The target was an HTH-type FeoC domain-containing transcriptional regulator from Ignatzschineria, and the sequence used may represent one domain of that protein. The site considered here lay across the N-terminal helices and their adjoining loops. The binder was a nanobody (VHH) of 123 residues.

Target sequence: MILIKLKAYVDREKEVPLGRLAHHFQMPEDLIANMMEHWVQKGLIQKQTSQCGQLDASLCGGCTSNCHTMAAPKATQTTVIYQAVEK

Starting nanobody: QVQLVESGGGLVQAGGSLRLSCTASGRTSSIYMMAWFRQAPGKERDRVSAILTDVDVTWYHDSVKGRFTISRDNAKNTVYLQMNSLKPEDTAVYYCAAASDDDSDYPFDLDYWGQGTQVTVSS

The two are predicted to dock like this:
């Protein structure tokens, strides 16, 4: 079943951005997000949501001289990350 | 081994409604998702909506949200697309598709497709 394959993938990778799930499974991000809510509501996968990706303003401000190196801004920087829940 | 048959297409005035049906037959026990696609002449096939067969998860393309409703009847192996507030830009051939998790080890793709049903919305 797709839900089992989604959970197995996240459990194997430990921490998976929504975009990587959508790319791997060749499905729209909204569809993947709706399916992943199944596991999030059961408490078997943790969901994290942030603006501007994983880099917050304090990290860029704190590091200042290095924040713009290797920067590859995406069109949308709202990031959803799913993390495995270890038993 | 799965056959998909669409029905319910036709001609309707803008603002009107249609209900499409897609019935799956054959070895349907491995189907986990059914979906609707549409293709207007000269354009690429677009995703419209999807529904999972064993949990209440649905998805809609932004262009149809609030107007289209997907539903299923697992006893009949049938998925429905209720299309309301139809617009001329909804004119297309609508295809039913299904994804199966047979004995494949690969990521999911849509394994089965129907032949399509024409929907025409006149202004």
């Amino acid at each position: 079943m797709i839900l089992i394959k989604l959970k197995a993938y996240v459990d194997r990778e430990k921490e998976v951005p929504l975009g990587r799930l959508a790319h791997h499974f060749q499905m729209p991000e909204d569809l993947i997000a709706n399916m992943m809510e199944h596991w999030v509501q059961k408490g078997l996968i943790q969901k994290q949501t942030s603006q501007c990706g994983q880099l917050d303003a304090s990290l860029c401000g704190g590091c200042t001289s290095n924040c713009h190196t290797m920067a590859a801004p995406k069109a949308t920087q709202t990031t959803v990350i799913y993390q495995a829940v270890e038993k | 081994q799965v056959q998909l048959v669409e029905s319910g297409g036709g001609l309707v005035q803008a603002g009107g409604s249609l209900r499409l049906s897609c019935t799956a037959s054959g070895r349907t026990s491995s189907i986990y998702m059914m979906a609707w696609f549409r293709q207007a002449p000269g354009k690429e096939r677009d995703r419209v909506s999807a529904i999972l067969t064993d949990v209440d998860v649905t998805w809609y393309h932004d262009s149809v949200k609030g107007r289209f409703t997907i539903s299923r009847d697992n006893a009949k192996n049938t998925v429905y697309l209720q299309m309301n507030s139809l617009k001329p830009e909804d004119t297309a051939v609508y295809y039913c598709a299904a994804a199966s998790d047979d004995d494949s080890d690969y990521p999911f793709d849509l394994d089965y497709w129907g032949q399509g049903t024409q929907v025409t919305v006149s202004s």

Residues are numbered sequentially along each chain, not by an antibody scheme. All structures and binding effects were computed rather than measured. Each variant was made from, and compared with, the best design so far, called the reference. The first reference was the starting nanobody, which the model could not place on the target with confidence.

## Variant 1: M33E, T58I, S104A

M33E, T58I and S104A, when placed in the reference, shifted predicted binding unfavorably. They put a charge into CDR1 and removed a hydroxyl from each of CDR2 and CDR3. Neither design had a reliable pose, so contacts could not explain the decline, and the mutations were dropped.

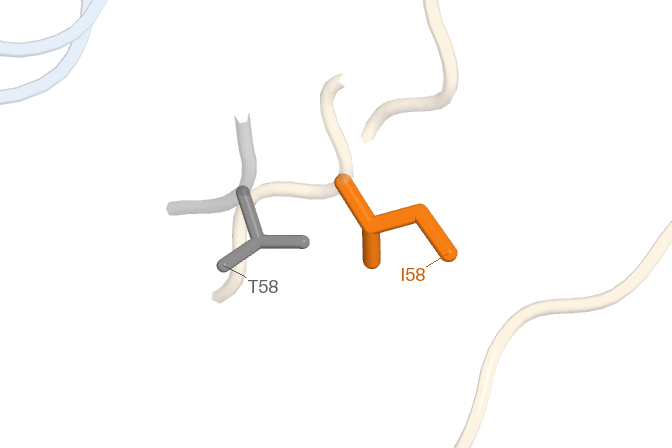
T58I is shown with the old side chain in gray and the new in orange; target residues, blue in other close-ups, are too distant to appear. The close-ups each come from a single predicted structure, whose polar contacts are dashed; the text goes by what most predictions agree on, which may be fewer bonds.

## Variant 2: Y32W, D101E

Incorporating Y32W and D101E did not appreciably alter predicted affinity. Both were conservative, giving a larger aromatic ring in CDR1 and a longer acid in CDR3. The pose remained uncertain, and the starting design stayed the reference.

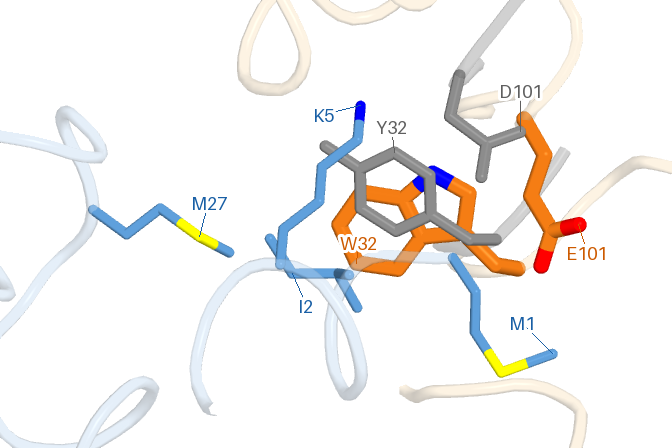
Y32W and D101E are shown with target Met1, Ile2, Lys5 and Met27.

## Variant 3: M33F

When M33F was applied to the binder, computed binding stayed flat. Exchanging a flexible thioether for a rigid ring in CDR1 did not settle the nanobody on the target, and the mutation was not kept.

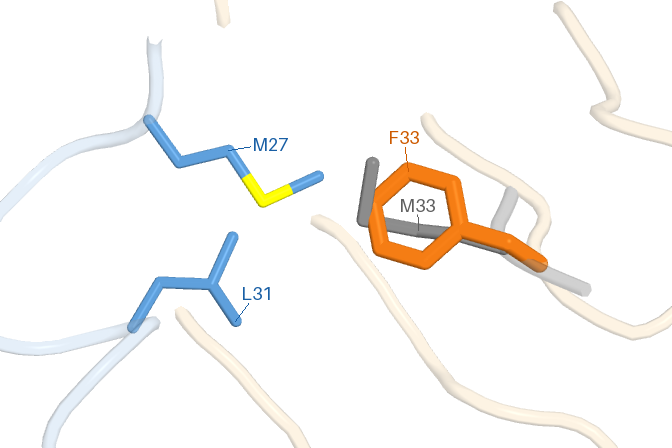
M33F is shown near target Met27 and Leu31.

## Variant 4: Y32E, V57I, D102K

Per the model, binding after Y32E, V57I and D102K moved upward, and a credible pose appeared. In CDR1, Glu32 packed against target Ile2 and hydrogen-bonded to its backbone. In CDR2, Ile57 rested on target Asn34 and Met35, while in CDR3, Lys102 made a backbone hydrogen bond with target Lys5.

A carboxylate suits the exposed amides at the start of a helix, and isoleucine offers more nonpolar surface than valine. Either could have helped, as could the charge reversal at 102, but their effects were not separated. This variant became the reference.

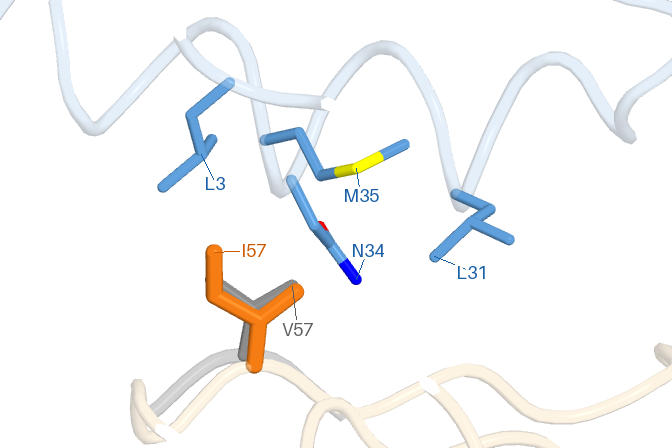
V57I is shown with target Leu3, Leu31, Asn34 and Met35.

## Variant 5: V55Y

The V55Y mutation left predicted affinity about the same. Val55 in CDR2 had lain against target Leu3. Tyrosine kept that contact and reached target His38, and binder Leu52 also met target Leu3. The wider contact brought no clear benefit, so the reference was unchanged.

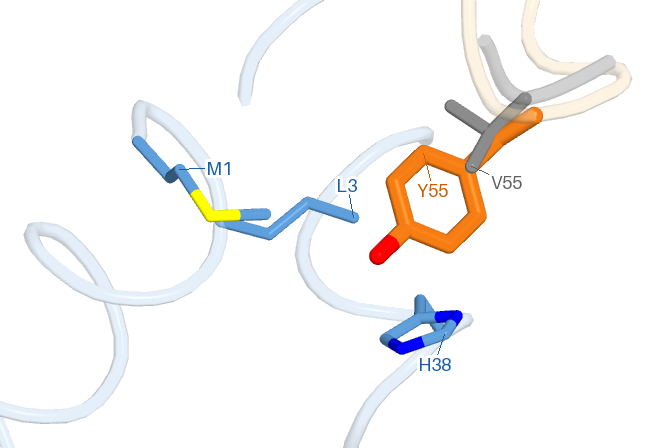
V55Y is shown with target Met1, Leu3 and His38.

## Variant 6: E32Y, T53I, K102D

In models of the complex, the variant carrying E32Y, T53I and K102D bound less favorably than the reference. It had no dependable pose and was discarded.

Positions 32 and 102 had returned to their starting residues, replacing the hydrogen-bond partners of target Ile2 and Lys5, whereas Thr53 in CDR2 had made no stable contact. The reversions were therefore the likelier cause, although no mutation was isolated.

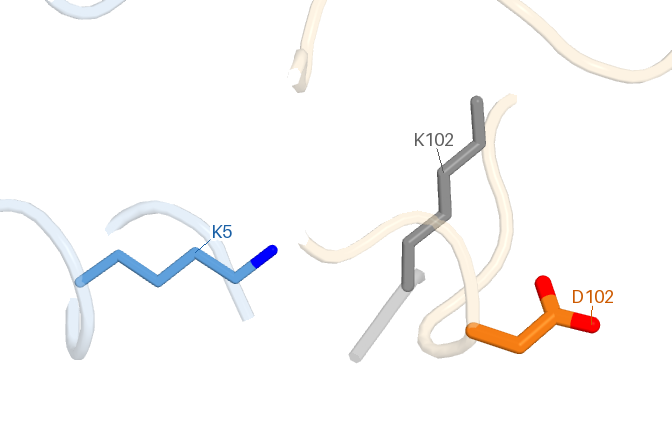
K102D is shown beside target Lys5.

## Variant 7: L52F, F108I

Placed in the reference, L52F and F108I shifted modelled binding unfavorably. Leu52 in CDR2 had packed against target Met35, and Phe108 in CDR3 against target Ile2 and Met27. Afterward the pose was uncertain. A ring at 52 may have crowded this hydrophobic patch, or the smaller residue at 108 may have left it underfilled. Neither was kept.

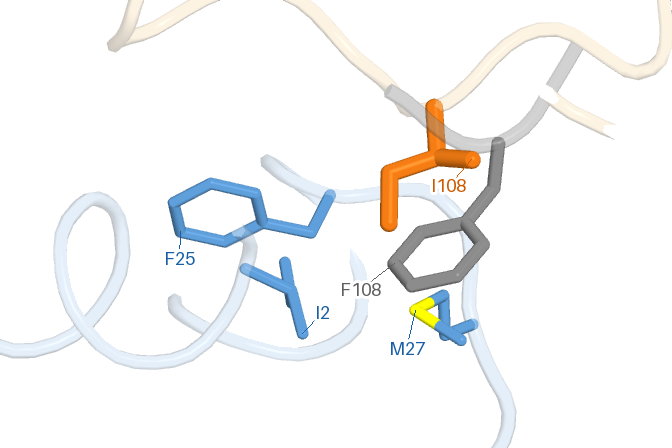
F108I is shown with target Ile2, Phe25 and Met27.

## Variant 8: V55R, I57L

Incorporating V55R and I57L reduced predicted affinity. These CDR2 positions had covered target Leu3, Asn34 and Met35, and the variant no longer docked convincingly. Arginine may have brought a charge onto a nonpolar surface, or leucine, which branches farther from the backbone than isoleucine, may have fitted the helix less well. The pair was dropped.

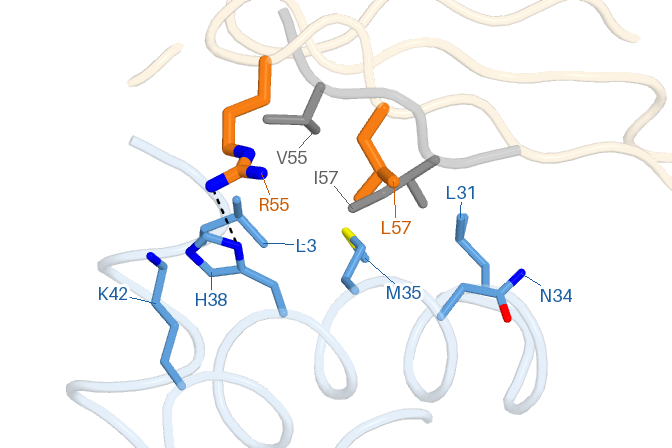
V55R and I57L are shown with target Leu3, Leu31, Asn34, Met35, His38 and Lys42.

## Variant 9: L52N

When L52N was applied to the binder, computed binding went down, and the pose became unreliable. Leucine had given target Met35 a nonpolar partner, whereas the amide of asparagine is costly to bury without hydrogen bonds. This single mutation suggested that position 52 needed a hydrophobic side chain, and Leu52 stayed.

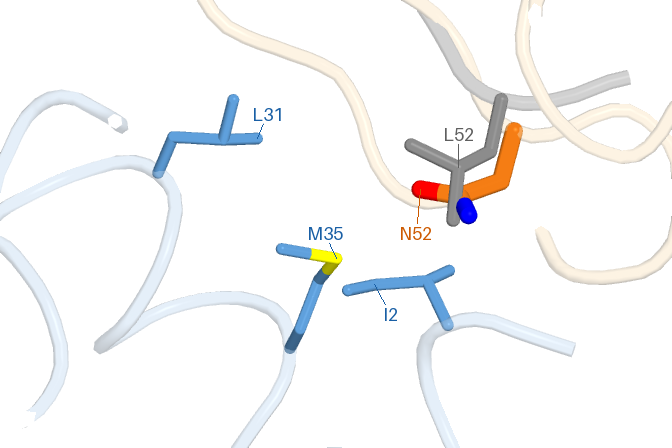
L52N is shown with target Ile2, Leu31 and Met35.

## Variant 10: Y106S, P107I

Per the model, binding after Y106S and P107I moved neither up nor down. In CDR3, Tyr106 had only brushed target His24, and serine grazed His24, Phe25 and Gln26. Pro107 had packed against target Ile2, whereas isoleucine only skimmed target Phe25. Binder Leu52 gained contact with target Leu3, perhaps offsetting that loss. The reference was retained.

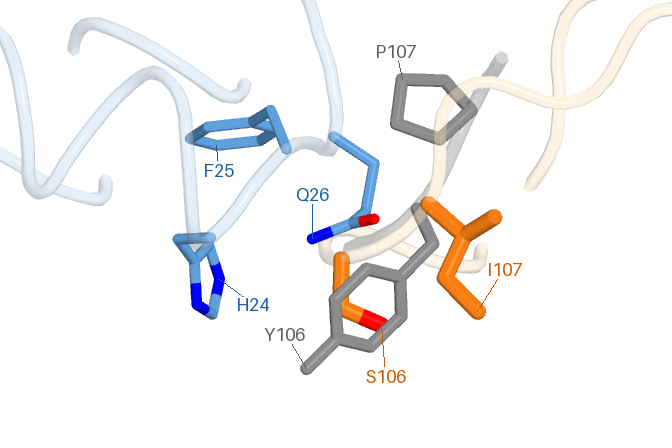
Y106S and P107I are shown with target His24, Phe25 and Gln26, with the old binder laid onto the new pose.

## Variant 11: M33F, V55Y

Together, the M33F and V55Y mutations boosted predicted affinity. Met33 had scarcely reached target Leu31, but Phe33 packed against target Ile2, Leu31 and Met35. Tyr55 again spanned target Leu3 and His38, and binder Leu52 gained target Ile2 and Leu3. Target Lys5 exchanged its hydrogen bond with binder Lys102 for a salt bridge with binder Asp103.

V55Y alone had been neutral in the same reference, which pointed to Phe33 filling the hydrophobic patch, possibly with help from Tyr55. M33F had done nothing for the starting design, so its value apparently depended on the surrounding residues. Both mutations entered the new reference.

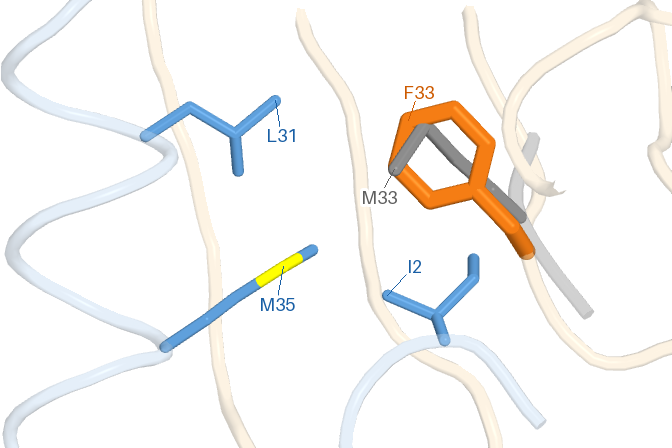
M33F is shown with target Ile2, Leu31 and Met35.

## Variant 12: F108W

In the modelled complex, the F108W variant bound less favorably than the reference. Phe108 had nestled among target Ile2, Phe25, Met27, Ile32 and Met35. Tryptophan instead lay on target Met27, Pro28 and Leu31, and binder Glu32 and Phe33 both lost their hold on target Ile2.

New contacts, including a salt bridge from binder Asp105 to target Lys5, did not compensate. The indole was probably too large for the pocket and displaced the binder, so Phe108 was kept.

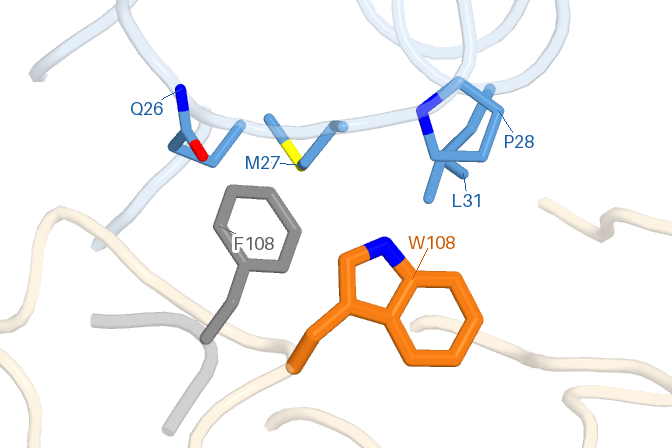
F108W is shown with target Gln26, Met27, Pro28 and Leu31, with the old binder laid onto the new pose.

## Variant 13: E32W, K102M

E32W and K102M, when placed in the reference, shifted predicted binding sharply for the worse and left no trustworthy pose. Glu32 had packed against target Met1 and Ile2 and hydrogen-bonded to their backbone, while Lys102 had only grazed Met1. A bulky indole cannot accept hydrogen bonds as a carboxylate does, so E32W was the more plausible cause, though it was not tested alone. Both were discarded.

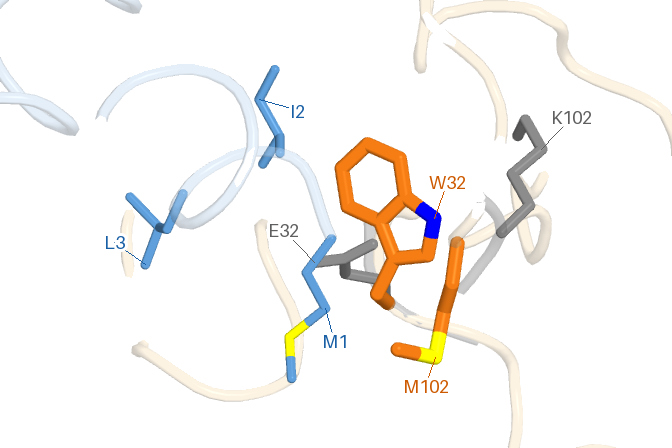
E32W and K102M are shown with target Met1, Ile2 and Leu3.

## Variant 14: D109N

Incorporating D109N greatly reduced predicted affinity, although neither residue at this CDR3 position held a steady contact with the target. Elsewhere, binder Phe33 traded target Ile2 for Met27, and binder Lys65 lost its salt bridge to target Asp30. Binder Tyr55 gained target Met1, and target Lys5 switched from binder Asp103 to Asp101.

These shifts did not readily explain so large a loss. The charge of Asp109 may have helped to shape CDR3, and the aspartate was retained.

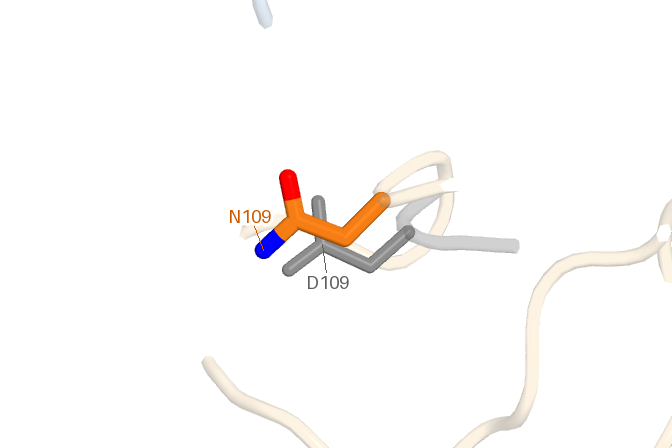
D109N is shown with no target residue close enough to be drawn.

## Variant 15: L52K, P107L

When L52K and P107L were applied to the binder, computed binding went down steeply, and the model could no longer settle on a pose. Leu52 had packed against target Ile2, Leu3 and Met35, and Pro107 against target Ile2, Lys5 and Phe25.

Burying a charge at 52 was a likely penalty, consistent with L52N. Losing the proline may have added to it, although variant 10 had tolerated isoleucine there in an earlier reference. Neither mutation was carried forward.

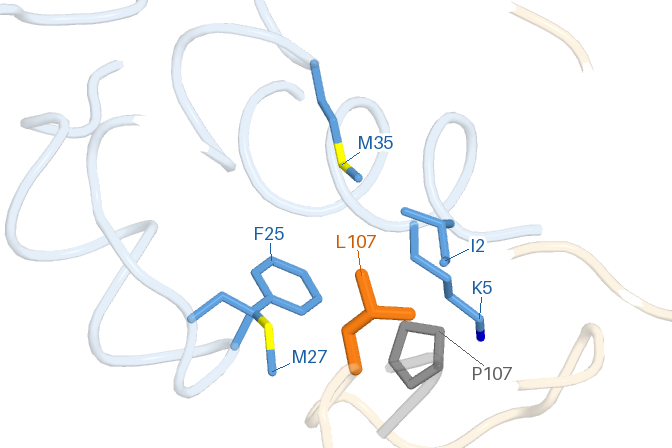
P107L is shown with target Ile2, Lys5, Phe25, Met27 and Met35, with the variant laid onto the earlier design's pose.

## Variant 16: I57V, T58W

Per the model, binding after I57V and T58W moved downward. Val57 still lay on target Asn34 and Met35, and Trp58 preserved the backbone hydrogen bond to Asn34. However, binder Leu52 and Pro107 both lost target Ile2, while binder Phe33 gained target Met27. The CDR2 changes may thus have loosened packing around Ile2 indirectly. The reference stood.

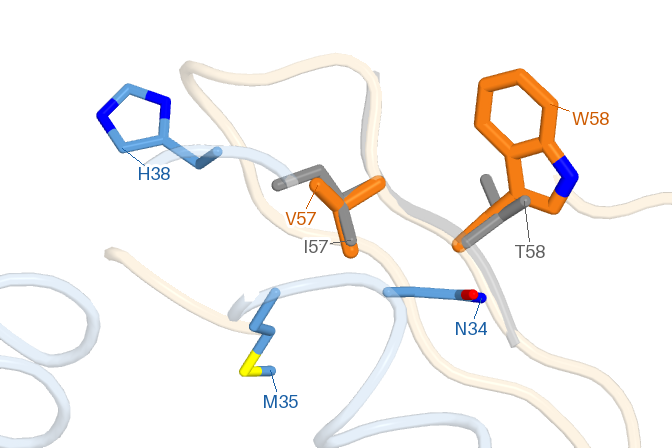
I57V and T58W are shown with target Asn34, Met35 and His38.

## Variant 17: T58Q

The T58Q mutation compromised predicted affinity. The backbone hydrogen bond to target Asn34 survived, and binder Ser104 gained one to target Lys5, but binder Leu52 again lost target Ile2.

Every variant that replaced Thr58 had fared worse, though only this one isolated the position. Its small, branched, hydroxyl-bearing side chain may have supported the geometry of CDR2, and it was kept.

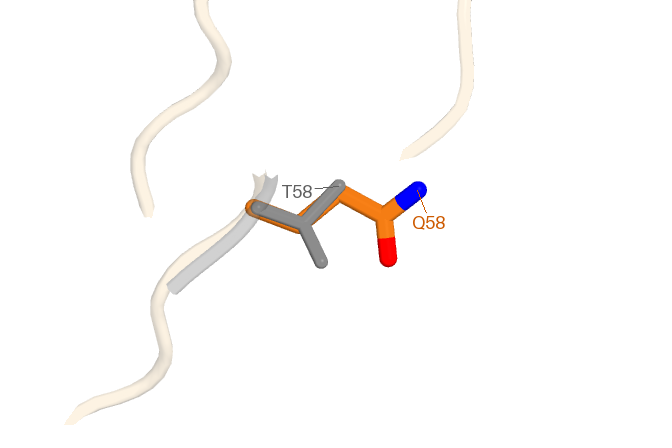
T58Q is shown with no target residue within drawing range.

## Variant 18: T53I

In models of the complex, the T53I variant bound far more favorably than the reference and replaced it. Neither threonine nor isoleucine touched the target consistently, so contacts did not explain the gain. Isoleucine keeps threonine's branching but is nonpolar, and it may have steadied CDR2 next to binder Leu52. The same mutation had been part of unfavorable variant 6, where the accompanying reversions or the earlier background may have hidden any benefit.

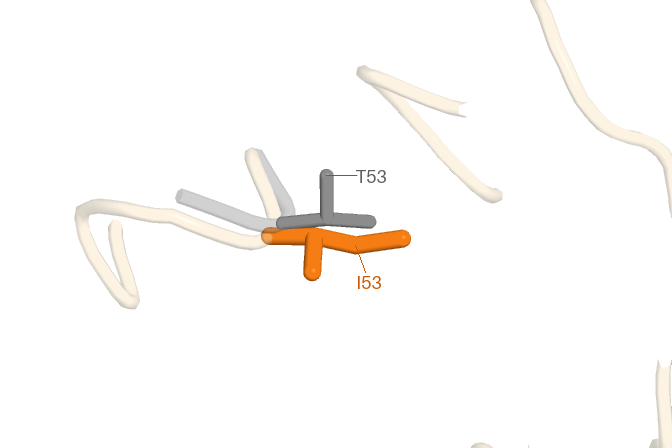
T53I is shown with no target residue near enough to appear.

## The resulting design

Variant 18 was the best design overall, with a confident modelled interface and far better predicted binding than the start. It carried Y32E, M33F, T53I, V55Y, V57I and D102K.

Final nanobody: QVQLVESGGGLVQAGGSLRLSCTASGRTSSIEFMAWFRQAPGKERDRVSAILIDYDITWYHDSVKGRFTISRDNAKNTVYLQMNSLKPEDTAVYYCAAASDKDSDYPFDLDYWGQGTQVTVSS

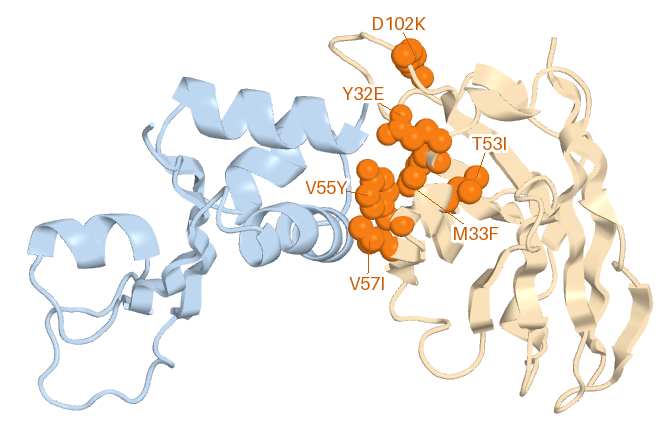
The whole final complex is shown with the target in pale blue, the binder in pale orange and the side chains that differ from the start as orange spheres.

## What the predictions favored

The predictions favored a closely fitted hydrophobic core around target Ile2 and Met35, built from phenylalanines at binder positions 33 and 108 and leucine at 52. Binder Ile57, Tyr55 and Pro107 extended the packing, although positions 55 and 107 had shown some tolerance for other hydrophobic residues.

Around that core, the favored polar groups complemented the target. Binder Glu32 and Asp101 hydrogen-bonded to the target's N-terminal backbone, and binder Asp103 paired with target Lys5. On the other flank, binder Trp59 covered target Pro28 and Leu31 and hydrogen-bonded to target Asp30. That aspartate also formed a salt bridge with the nanobody's framework Lys65, despite the like charge of binder Asp62 nearby. Behind the contact surface, the model preferred binder Ile53 and Asp109, along with threonine at 58.

The changes to avoid, by these predictions, were polar or charged residues at 52, tryptophan at 108, larger residues at 58 and asparagine in place of Asp109. Combined mutations also cautioned against an aromatic in place of Glu32, arginine at 55, and substitutes for Ile57 or Phe108.